# Substitutions in a nanobody against a Lysobacter DUF3168 protein

The nanobody covered a set of β-strands and their neighbouring loops on a DUF3168 domain-containing protein from Lysobacter, a surface that mixes hydrophobic, polar and charged side chains. All structures and binding effects here were computed, so experiments might show something different.

Target sequence: MADTPIPWAILQAIQARLQVISIANGYHTDAGEDVRIEPSKTDSDAPLITIYSGSIVGDNERVRGQREFALIIEAQVPVGFDNAHALVVAMTDDIEAALDQWLPLPGALPLHWLEAVYLDRPEGMPVMASQSMLRTGYRR

Starting nanobody: QVQLQESGGGLVQPGGSLRLSCAASGSIFRFAWLGWYRQPPGKQREWVATILTNGSTYYADSVKGRFAISRDNAKNTVYLQMNDLKPEDTAVYYCNARALFANSWGQGTQVTVSS

In silico complex, binder last:
């Protein structure tokens, strides 16, 4: 069998890790109930976490075969919830708690949380959302 | 940084259509939340439409059913198809890209809907 490409294995590990986000596991939300890798357009009536591969870059000549892998984790909450803003903030916090300094594979680097931004929601926009950026590394 | 440039504005009669384009530069377009806003004469800028990273689209109630936002990541371009235009759609239209480390606005393109 051909080996799973390392970036894909990292994404799958992150999906499985984010699926542990639940109130029962000591998190603020149950956001782990719906975690998707790079989905097509979705219509969801429930909170959703989406994982995107961002970029892969070579280490600027310092370590042969070393790759930096940046990822984006997006949280969405439909505004039908009275506390949708609070929920997206709590989901964003849970994502950081689950992933920062977490090792996705043996031989990869622990994830480093870099930044989160919240989408400004104009009056009438029916979703709250955030993006969190994380970085890991692996050797090819 | 994302740099944005709108085009496609103009004068159109009520009931007509226009397609606005917004060309983006920069490597992070694929991950940006892209939006269109408008500023009617003498009024504050208001939200029109947003397309998220995953392609999900959202619209202000005043344009829902008449306008369609789309993105073409290969061309680094976001579009606003505006149909059934009304005089109250007259405004300067701005595109916006929100990404990690960036919140960028275009210079605007004028849309005028009048007989």
């Amino acid at each position: 069998m051909a080996d799973t490409p390392i970036p894909w294995a990292i994404l799958q590990a992150i999906q499985a890790r984010l699926q542990v986000i639940s109130i029962a596991n000591g998190y603020h939300t149950d956001a782990g109930e719906d975690v998707r890798i790079e989905p097509s357009k979705t219509d969801s009536d429930a909170p959703l976490i989406t994982i995107y591969s961002g970029s892969i870059v070579g280490d600027n000549e310092r370590v042969r075969g070393q790759r930096e892998f940046a990822l984006i984790i997006e949280a969405q909450v439909p505004v039908g919830f009275d506390n949708a803003h609070a929920l997206v903030v709590a989901m964003t916090d849970d994502i950081e708690a689950a992933l920062d300094q977490w090792l996705p594979l043996p031989g990869a680097l622990p994830l480093h949380w870099l930044e989160a931004v919240y989408l400004d929601r104009p009056e009438g926009m029916p979703v709250m959302a955030s993006q969190s950026m994380l970085r890991t590394g692996y050797r090819r | 940084q994302v740099q944005l440039q709108e085009s496609g504005g103009g004068l159109v009669q009520p009931g007509g259509s226009l397609r606005l384009s917004c060309a983006a530069s920069g490597s992070i377009f694929r991950f940006a939340w892209l939006g269109w806003y408008r500023q009617p004469p003498g009024k504050q800028r208001e939200w029109v439409a947003t397309i998220l990273t995953n392609g999900s689209t959202y619209y202000a109630d005043s344009v829902k059913g008449r306008f369609a936002i789309s993105r073409d990541n290969a061309k680094n371009t976001v579009y606003l198809q505006m149909n059934d235009l009304k005089p109250e759609d007259t405004a300067v239209y701005y595109c916006n890209a929100r990404a990690l480390f960036a919140n960028s606005w275009g210079q605007g393109t004028q849309v005028t809907v009048s007989s």

Residues are numbered sequentially along each chain, not by an antibody scheme. Each variant was built on and compared with the best design so far, called the template.

## W33H and S56Y

Together, W33H and S56Y were a large predicted setback. In the template, Trp33 of CDR1 hydrogen-bonded to target Glu74 and lay against Leu119 and Ala129, while Ser56 of CDR2 bonded to the target's Thr42 backbone. The variant could not be placed reliably, and neither substitution could be blamed alone.

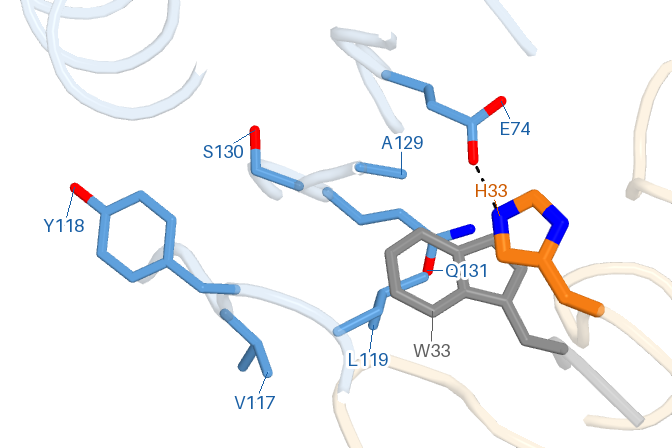
W33H near target Glu74, Leu119 and Ala129, with the old side chain gray, the new one orange and target residues blue. The close-ups each come from a single predicted structure, whose polar contacts are dashed; some don't hold up in repeat predictions, and the text doesn't count them.

## Y58E

For Y58E, the prediction was much weaker binding. Tyr58 in CDR2 had rested on target Met125, Pro126 and Val127, and with glutamate no dependable binding mode emerged. A carboxylate was probably a poor replacement for a ring on this nonpolar patch.

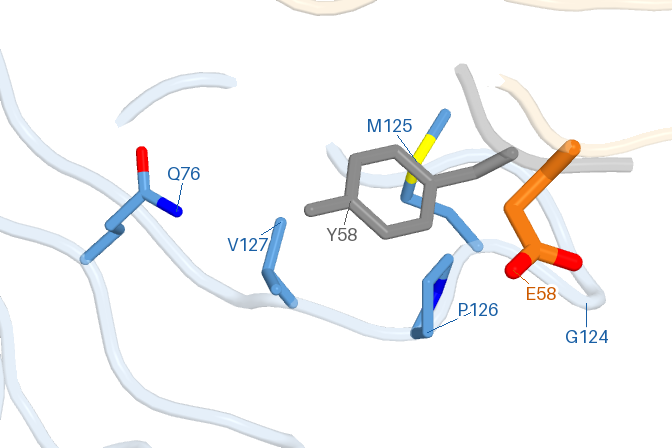
Y58E beside target Met125, Pro126 and Val127.

## Y58F

With Y58F, the binder was predicted to rank alongside the template. Phenylalanine kept the contacts with target Met125, Pro126 and Val127, suggesting that the ring mattered and the hydroxyl was dispensable. The template retained tyrosine.

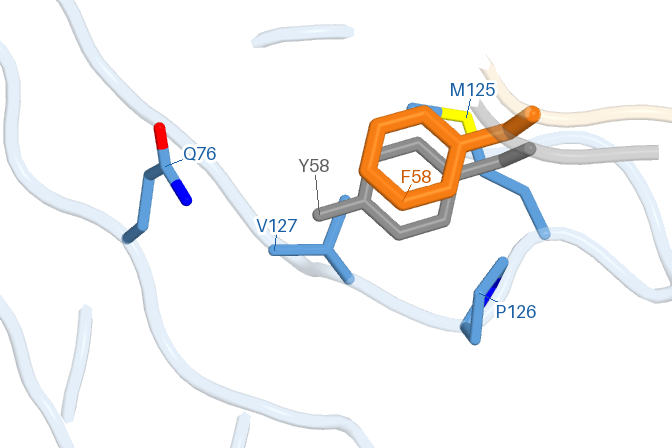
Y58F with target Gln76, Met125, Pro126 and Val127.

## F31Y and F101M

The sequence containing F31Y and F101M bound about as tightly in the model and was not adopted. In CDR1, Tyr31 still touched target Gly54 and Ile72, gaining a hydrogen bond to the Gly54 backbone but losing Ser53. In CDR3, Met101 kept target Glu115 but lost Met133. These changes may have been minor or may have cancelled out.

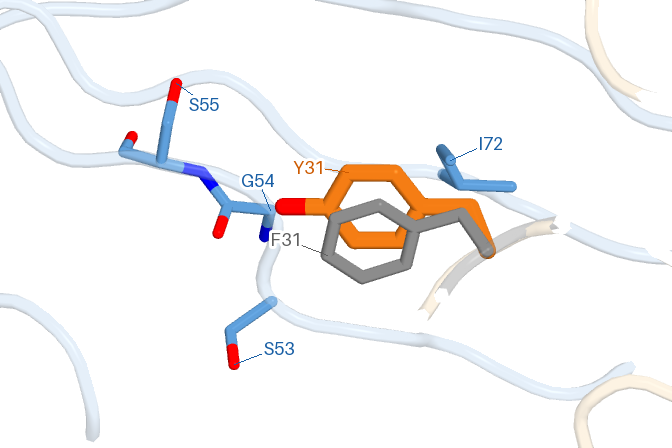
F31Y near target Ser53, Gly54 and Ile72.

## T53V

The T53V mutant was expected to bind much as the template did. Thr53 in CDR2 had hydrogen-bonded to target Glu74 and Gln131. Valine, similar in shape but lacking the hydroxyl, leaned on target Tyr52 and Glu74 and bonded to Tyr52 through its backbone. Elsewhere, binder Trp33 reached target Val117, and binder Arg98 lost its salt bridge to target Asp120. The hydroxyl seemed replaceable, but threonine stayed.

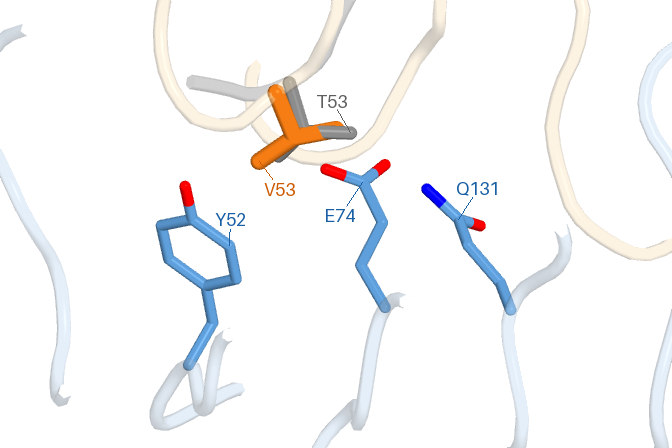
T53V among target Tyr52, Glu74 and Gln131.

## F31L, N54K and S56G

Combining F31L, N54K and S56G was a major computed setback. Binder Phe31 had covered target Ser53, Gly54 and Ile72. In CDR2, Asn54 had hydrogen-bonded to target Lys41, Tyr52 and Gln76, and Ser56 to Thr42. No convincing complex remained. A long lysine or flexible glycine might have unsettled CDR2, but the effects were not separated.

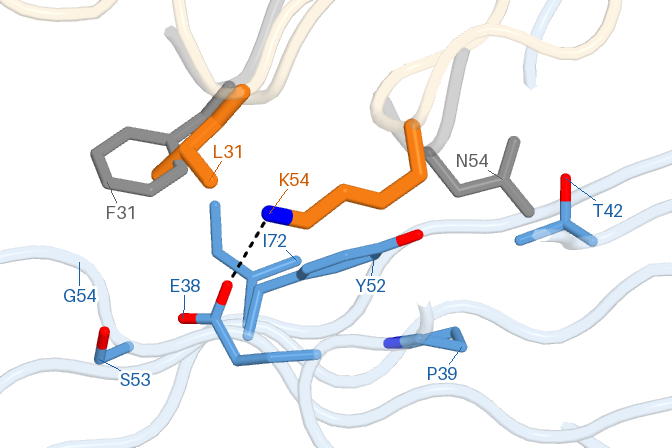
N54K and F31L with target Thr42, Tyr52, Gly54 and Ile72.

## Y58V

The computed binding call for Y58V was sharply weakened, with no trustworthy placement on the target. Valine is hydrophobic, but its short, branched side chain probably could not span target Met125, Pro126 and Val127 as the ring had.

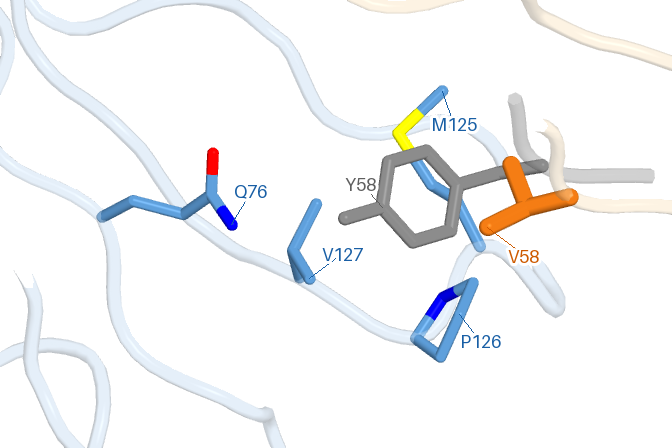
Y58V beside target Met125, Pro126 and Val127.

## W33M

With W33M, predicted binding fell far below the template's, and the binder's position became uncertain. Methionine lacks both the indole NH that could donate to target Glu74 and the broad face that met Leu119 and Ala129. Either loss could have mattered.

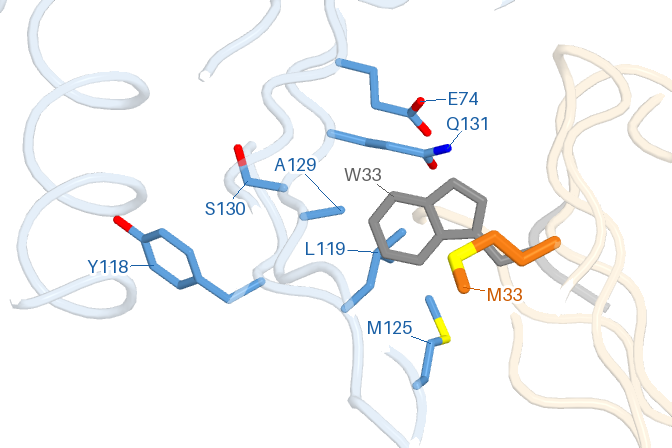
W33M near target Glu74, Leu119 and Ala129.

## Y58L

The sequence containing Y58L was modelled as binding far more loosely, without a well-defined complex. Leucine is larger than valine, yet it too failed to replace tyrosine. The target's Met125 to Val127 stretch apparently needed a flat ring as well as hydrophobicity.

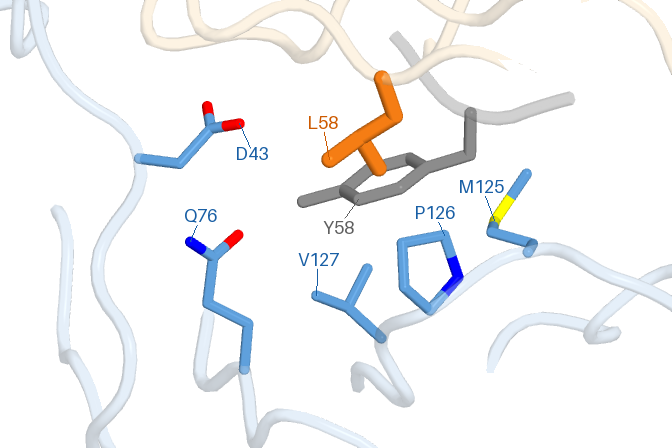
Y58L with target Gln76, Met125, Pro126 and Val127.

## T53I and G55P

The mutant carrying T53I and G55P was expected to match the template and was not kept. Binder Ile53 gave up threonine's hydrogen bonds and sat against target Tyr52 and Glu74. Binder Gly55 had only grazed target Lys41, whereas proline met Ser40. Nearby, the binder's Asn54 gained a contact and Ser56 a hydrogen bond with target Thr42, so this part of CDR2 seemed able to accommodate some added bulk.

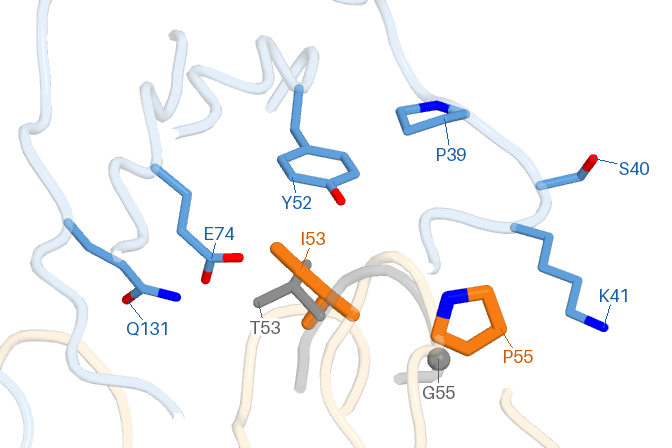
T53I and G55P near target Ser40, Lys41, Tyr52 and Glu74.

## S56V, Y58I and R98D

S56V, Y58I and R98D amounted to a severe predicted setback, leaving no credible binding mode. The binder lost the Ser56 hydroxyl and the Tyr58 ring, and in CDR3 an acid replaced the arginine paired with target Asp120. Charge repulsion was plausible, although earlier variants suggested that losing the ring could have been enough.

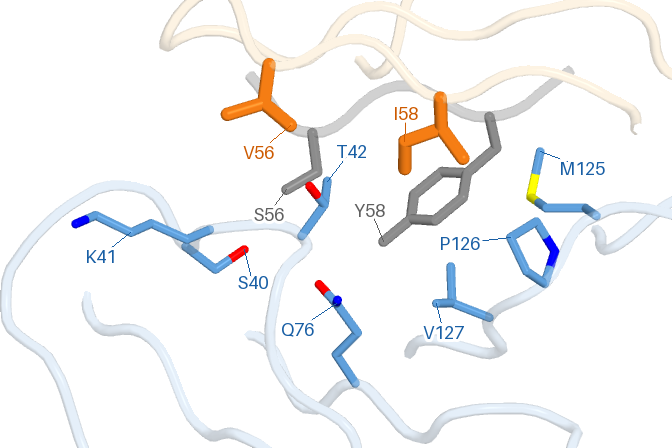
Y58I and S56V with target Thr42, Met125, Pro126 and Val127.

## R30G, L52S and R98L

For R30G, L52S and R98L, the prediction was improved binding, and this variant became the template. Binder Leu98 traded the salt bridge for packing against target Leu119 and Asp120. In CDR1, Gly30 gave up arginine's salt bridge to target Glu38 and its bond to the Ser53 backbone. In CDR2, Leu52 had hardly touched the target, and serine made no lasting contact.

Binder Trp33 also gained target Gln76 and Val127, and binder Thr53 bonded to target Tyr52, while binder Ser56 lost its bond to the target's Thr42 backbone. Better nonpolar packing may have outweighed the lost charge pairs, but no single substitution could be credited.

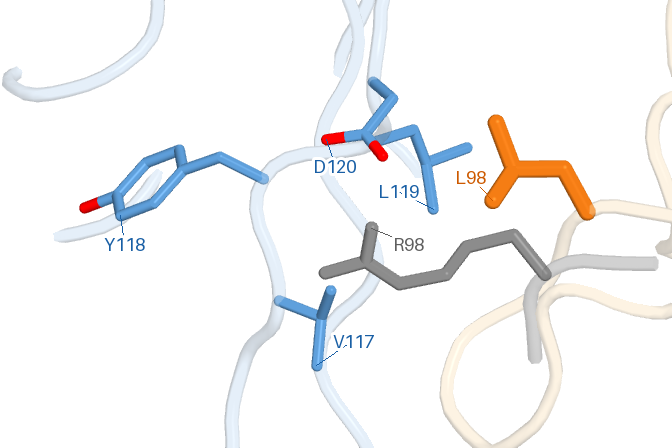
R98L beside target Val117, Leu119 and Asp120.

## W33S, N54S and L98F

With W33S, N54S and L98F, the binder ranked far below the new template in predicted binding and found no reliable placement. Binder Trp33 had contacted target Glu74, Gln76, Leu119, Met125, Val127 and Ala129, an area serine could hardly cover. That was a likely cause, though shortening binder Asn54 beside target Ser40 or enlarging binder Leu98 beside target Leu119 could have contributed.

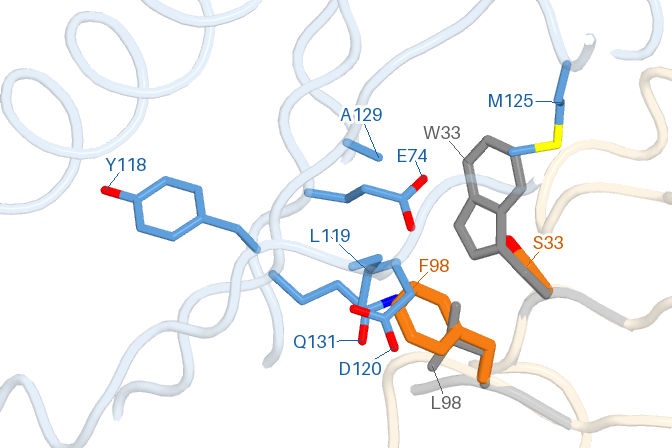
L98F and W33S laid onto the earlier design's pose, near target Glu74, Leu119 and Asp120.

## S56Y

The sequence containing S56Y alone bound more loosely in the model. Binder Ser56 had hydrogen-bonded to target Asp43 in this template. Tyrosine spread over target Lys41, Thr42 and Asp43 and bonded to the Thr42 and Asp43 backbones, while binder Trp33 lost touch with target Gln76. The richer local contacts did not explain the decline.

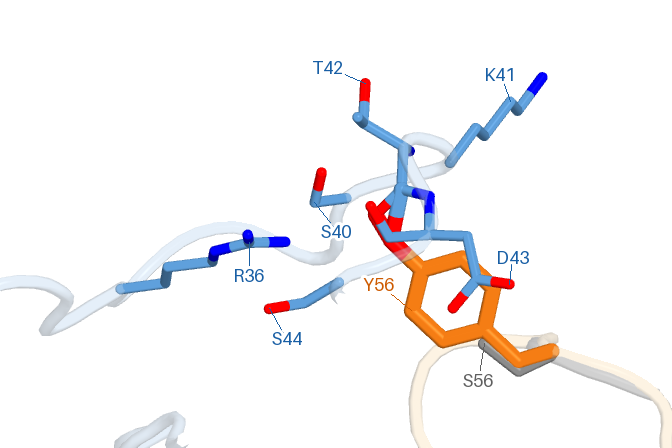
S56Y along target Lys41, Thr42 and Asp43.

## F31I and A99N

The mutant carrying F31I and A99N was expected to bind more avidly, and both substitutions were carried forward. Binder Ile31 kept phenylalanine's contacts with target Tyr52 and Ile72 but lacked its backbone bond to Gln131. Asn99 in CDR3, like alanine, only brushed target Leu119 and Gln131.

Elsewhere, binder Asn54 and Ser56 regained bonds to the backbones of target Lys41 and Thr42, and binder Phe101 reached target Ile72. Ser56 let go of target Asp43, and binder Trp33 of target Gln76. The benefit may have come from a subtle reseating, caused by either substitution or both.

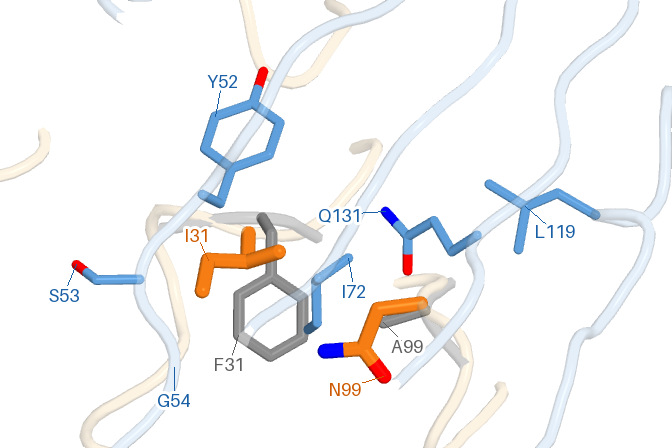
F31I and A99N with target Tyr52, Ile72, Leu119 and Gln131.

## Y58D

Y58D was a large predicted setback, and the complex could not be modelled with confidence. As with glutamate, the likely trouble was a charge replacing the ring that had covered target Met125, Pro126 and Val127.

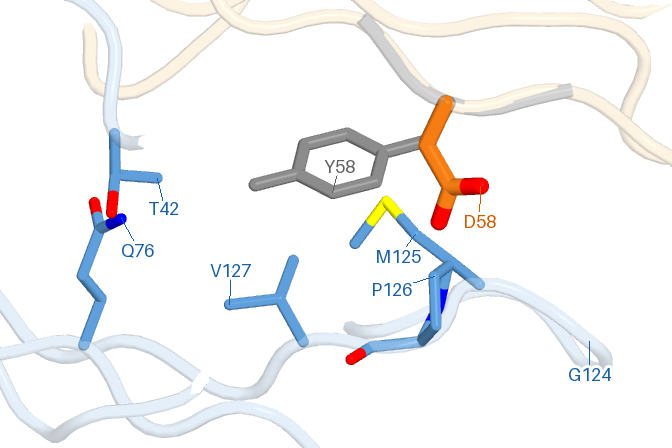
Y58D laid onto the earlier design's pose, beside target Met125, Pro126 and Val127.

## W33K, Y58H and L100P

For W33K, Y58H and L100P, computed binding was greatly weakened, and the nanobody sat differently. Its Lys33 formed a salt bridge with target Glu74 and touched Tyr52, while its His58 left the Met125 patch to bond with target Thr42. In CDR3, Leu100 had lain across target Glu115, Val117 and Gln131 through Met133, whereas proline met Asp120. The new polar contacts apparently could not make up for the lost packing.

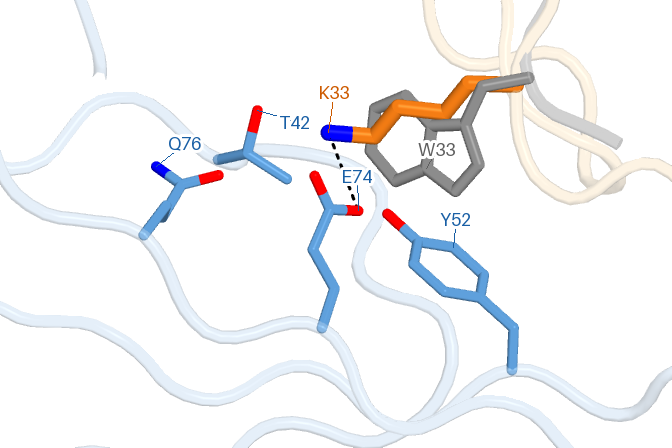
W33K with the old binder laid onto the new pose, near target Tyr52 and Glu74.

## S56N

With S56N, the binder was predicted to rank above the template, and the substitution was kept. Asparagine preserved the hydrogen bond to the target's Thr42 backbone and added contact with Lys41. Target Gln76 regained packing from binder Trp33 and a hydrogen bond from binder Asn54, while binder Leu100 lost target Ser132 and binder Phe101 lost target Ile72. A compact amide may have fitted this loop better than either the shorter serine or the bulky tyrosine.

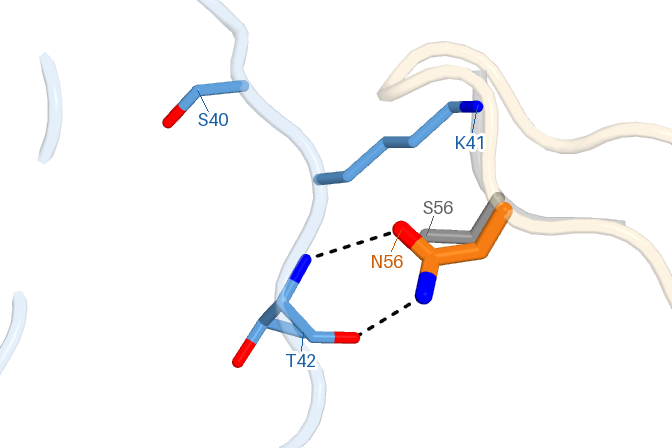
S56N beside target Ser40, Lys41 and Thr42.

## What the target wanted from a binder

The best design carried R30G, F31I, L52S, S56N, R98L and A99N. It was predicted to bind far better than the starting nanobody, with a confidently modelled interface.

Final sequence: QVQLQESGGGLVQPGGSLRLSCAASGSIFGIAWLGWYRQPPGKQREWVATISTNGNTYYADSVKGRFAISRDNAKNTVYLQMNDLKPEDTAVYYCNALNLFANSWGQGTQVTVSS

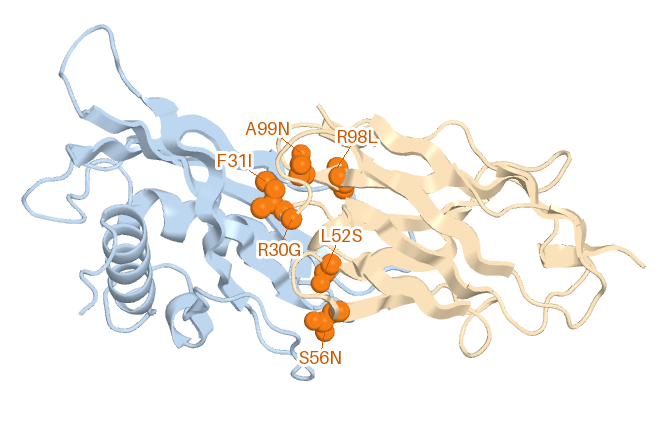
The final complex, with the target pale blue, the binder pale orange and side chains that differ from the start as orange spheres.

The predictions favored aromatic anchors at binder positions 33 and 58. Tryptophan at 33 bonded to target Glu74 while covering its hydrophobic neighbours, and tyrosine or phenylalanine at 58 lay on target Met125 to Val127. The binder's Tyr37, Trp47 and Thr50 contacted the target loop from Pro122 to Met125, but were never varied.

Around these anchors, the predictions favored asparagine at binder position 56, beside a retained Asn54, for hydrogen bonding to the target's Ser40 to Thr42 loop. Binder position 53 accepted threonine, valine or isoleucine. The best design placed nonpolar side chains at 31, 98, 100 and 101, though none was tested alone, and it did without the original salt bridges.

The clearest things to avoid in the binder were acidic or aliphatic residues at 58, replacement of Trp33, and tyrosine at 56, where extra contacts came with weaker predicted binding.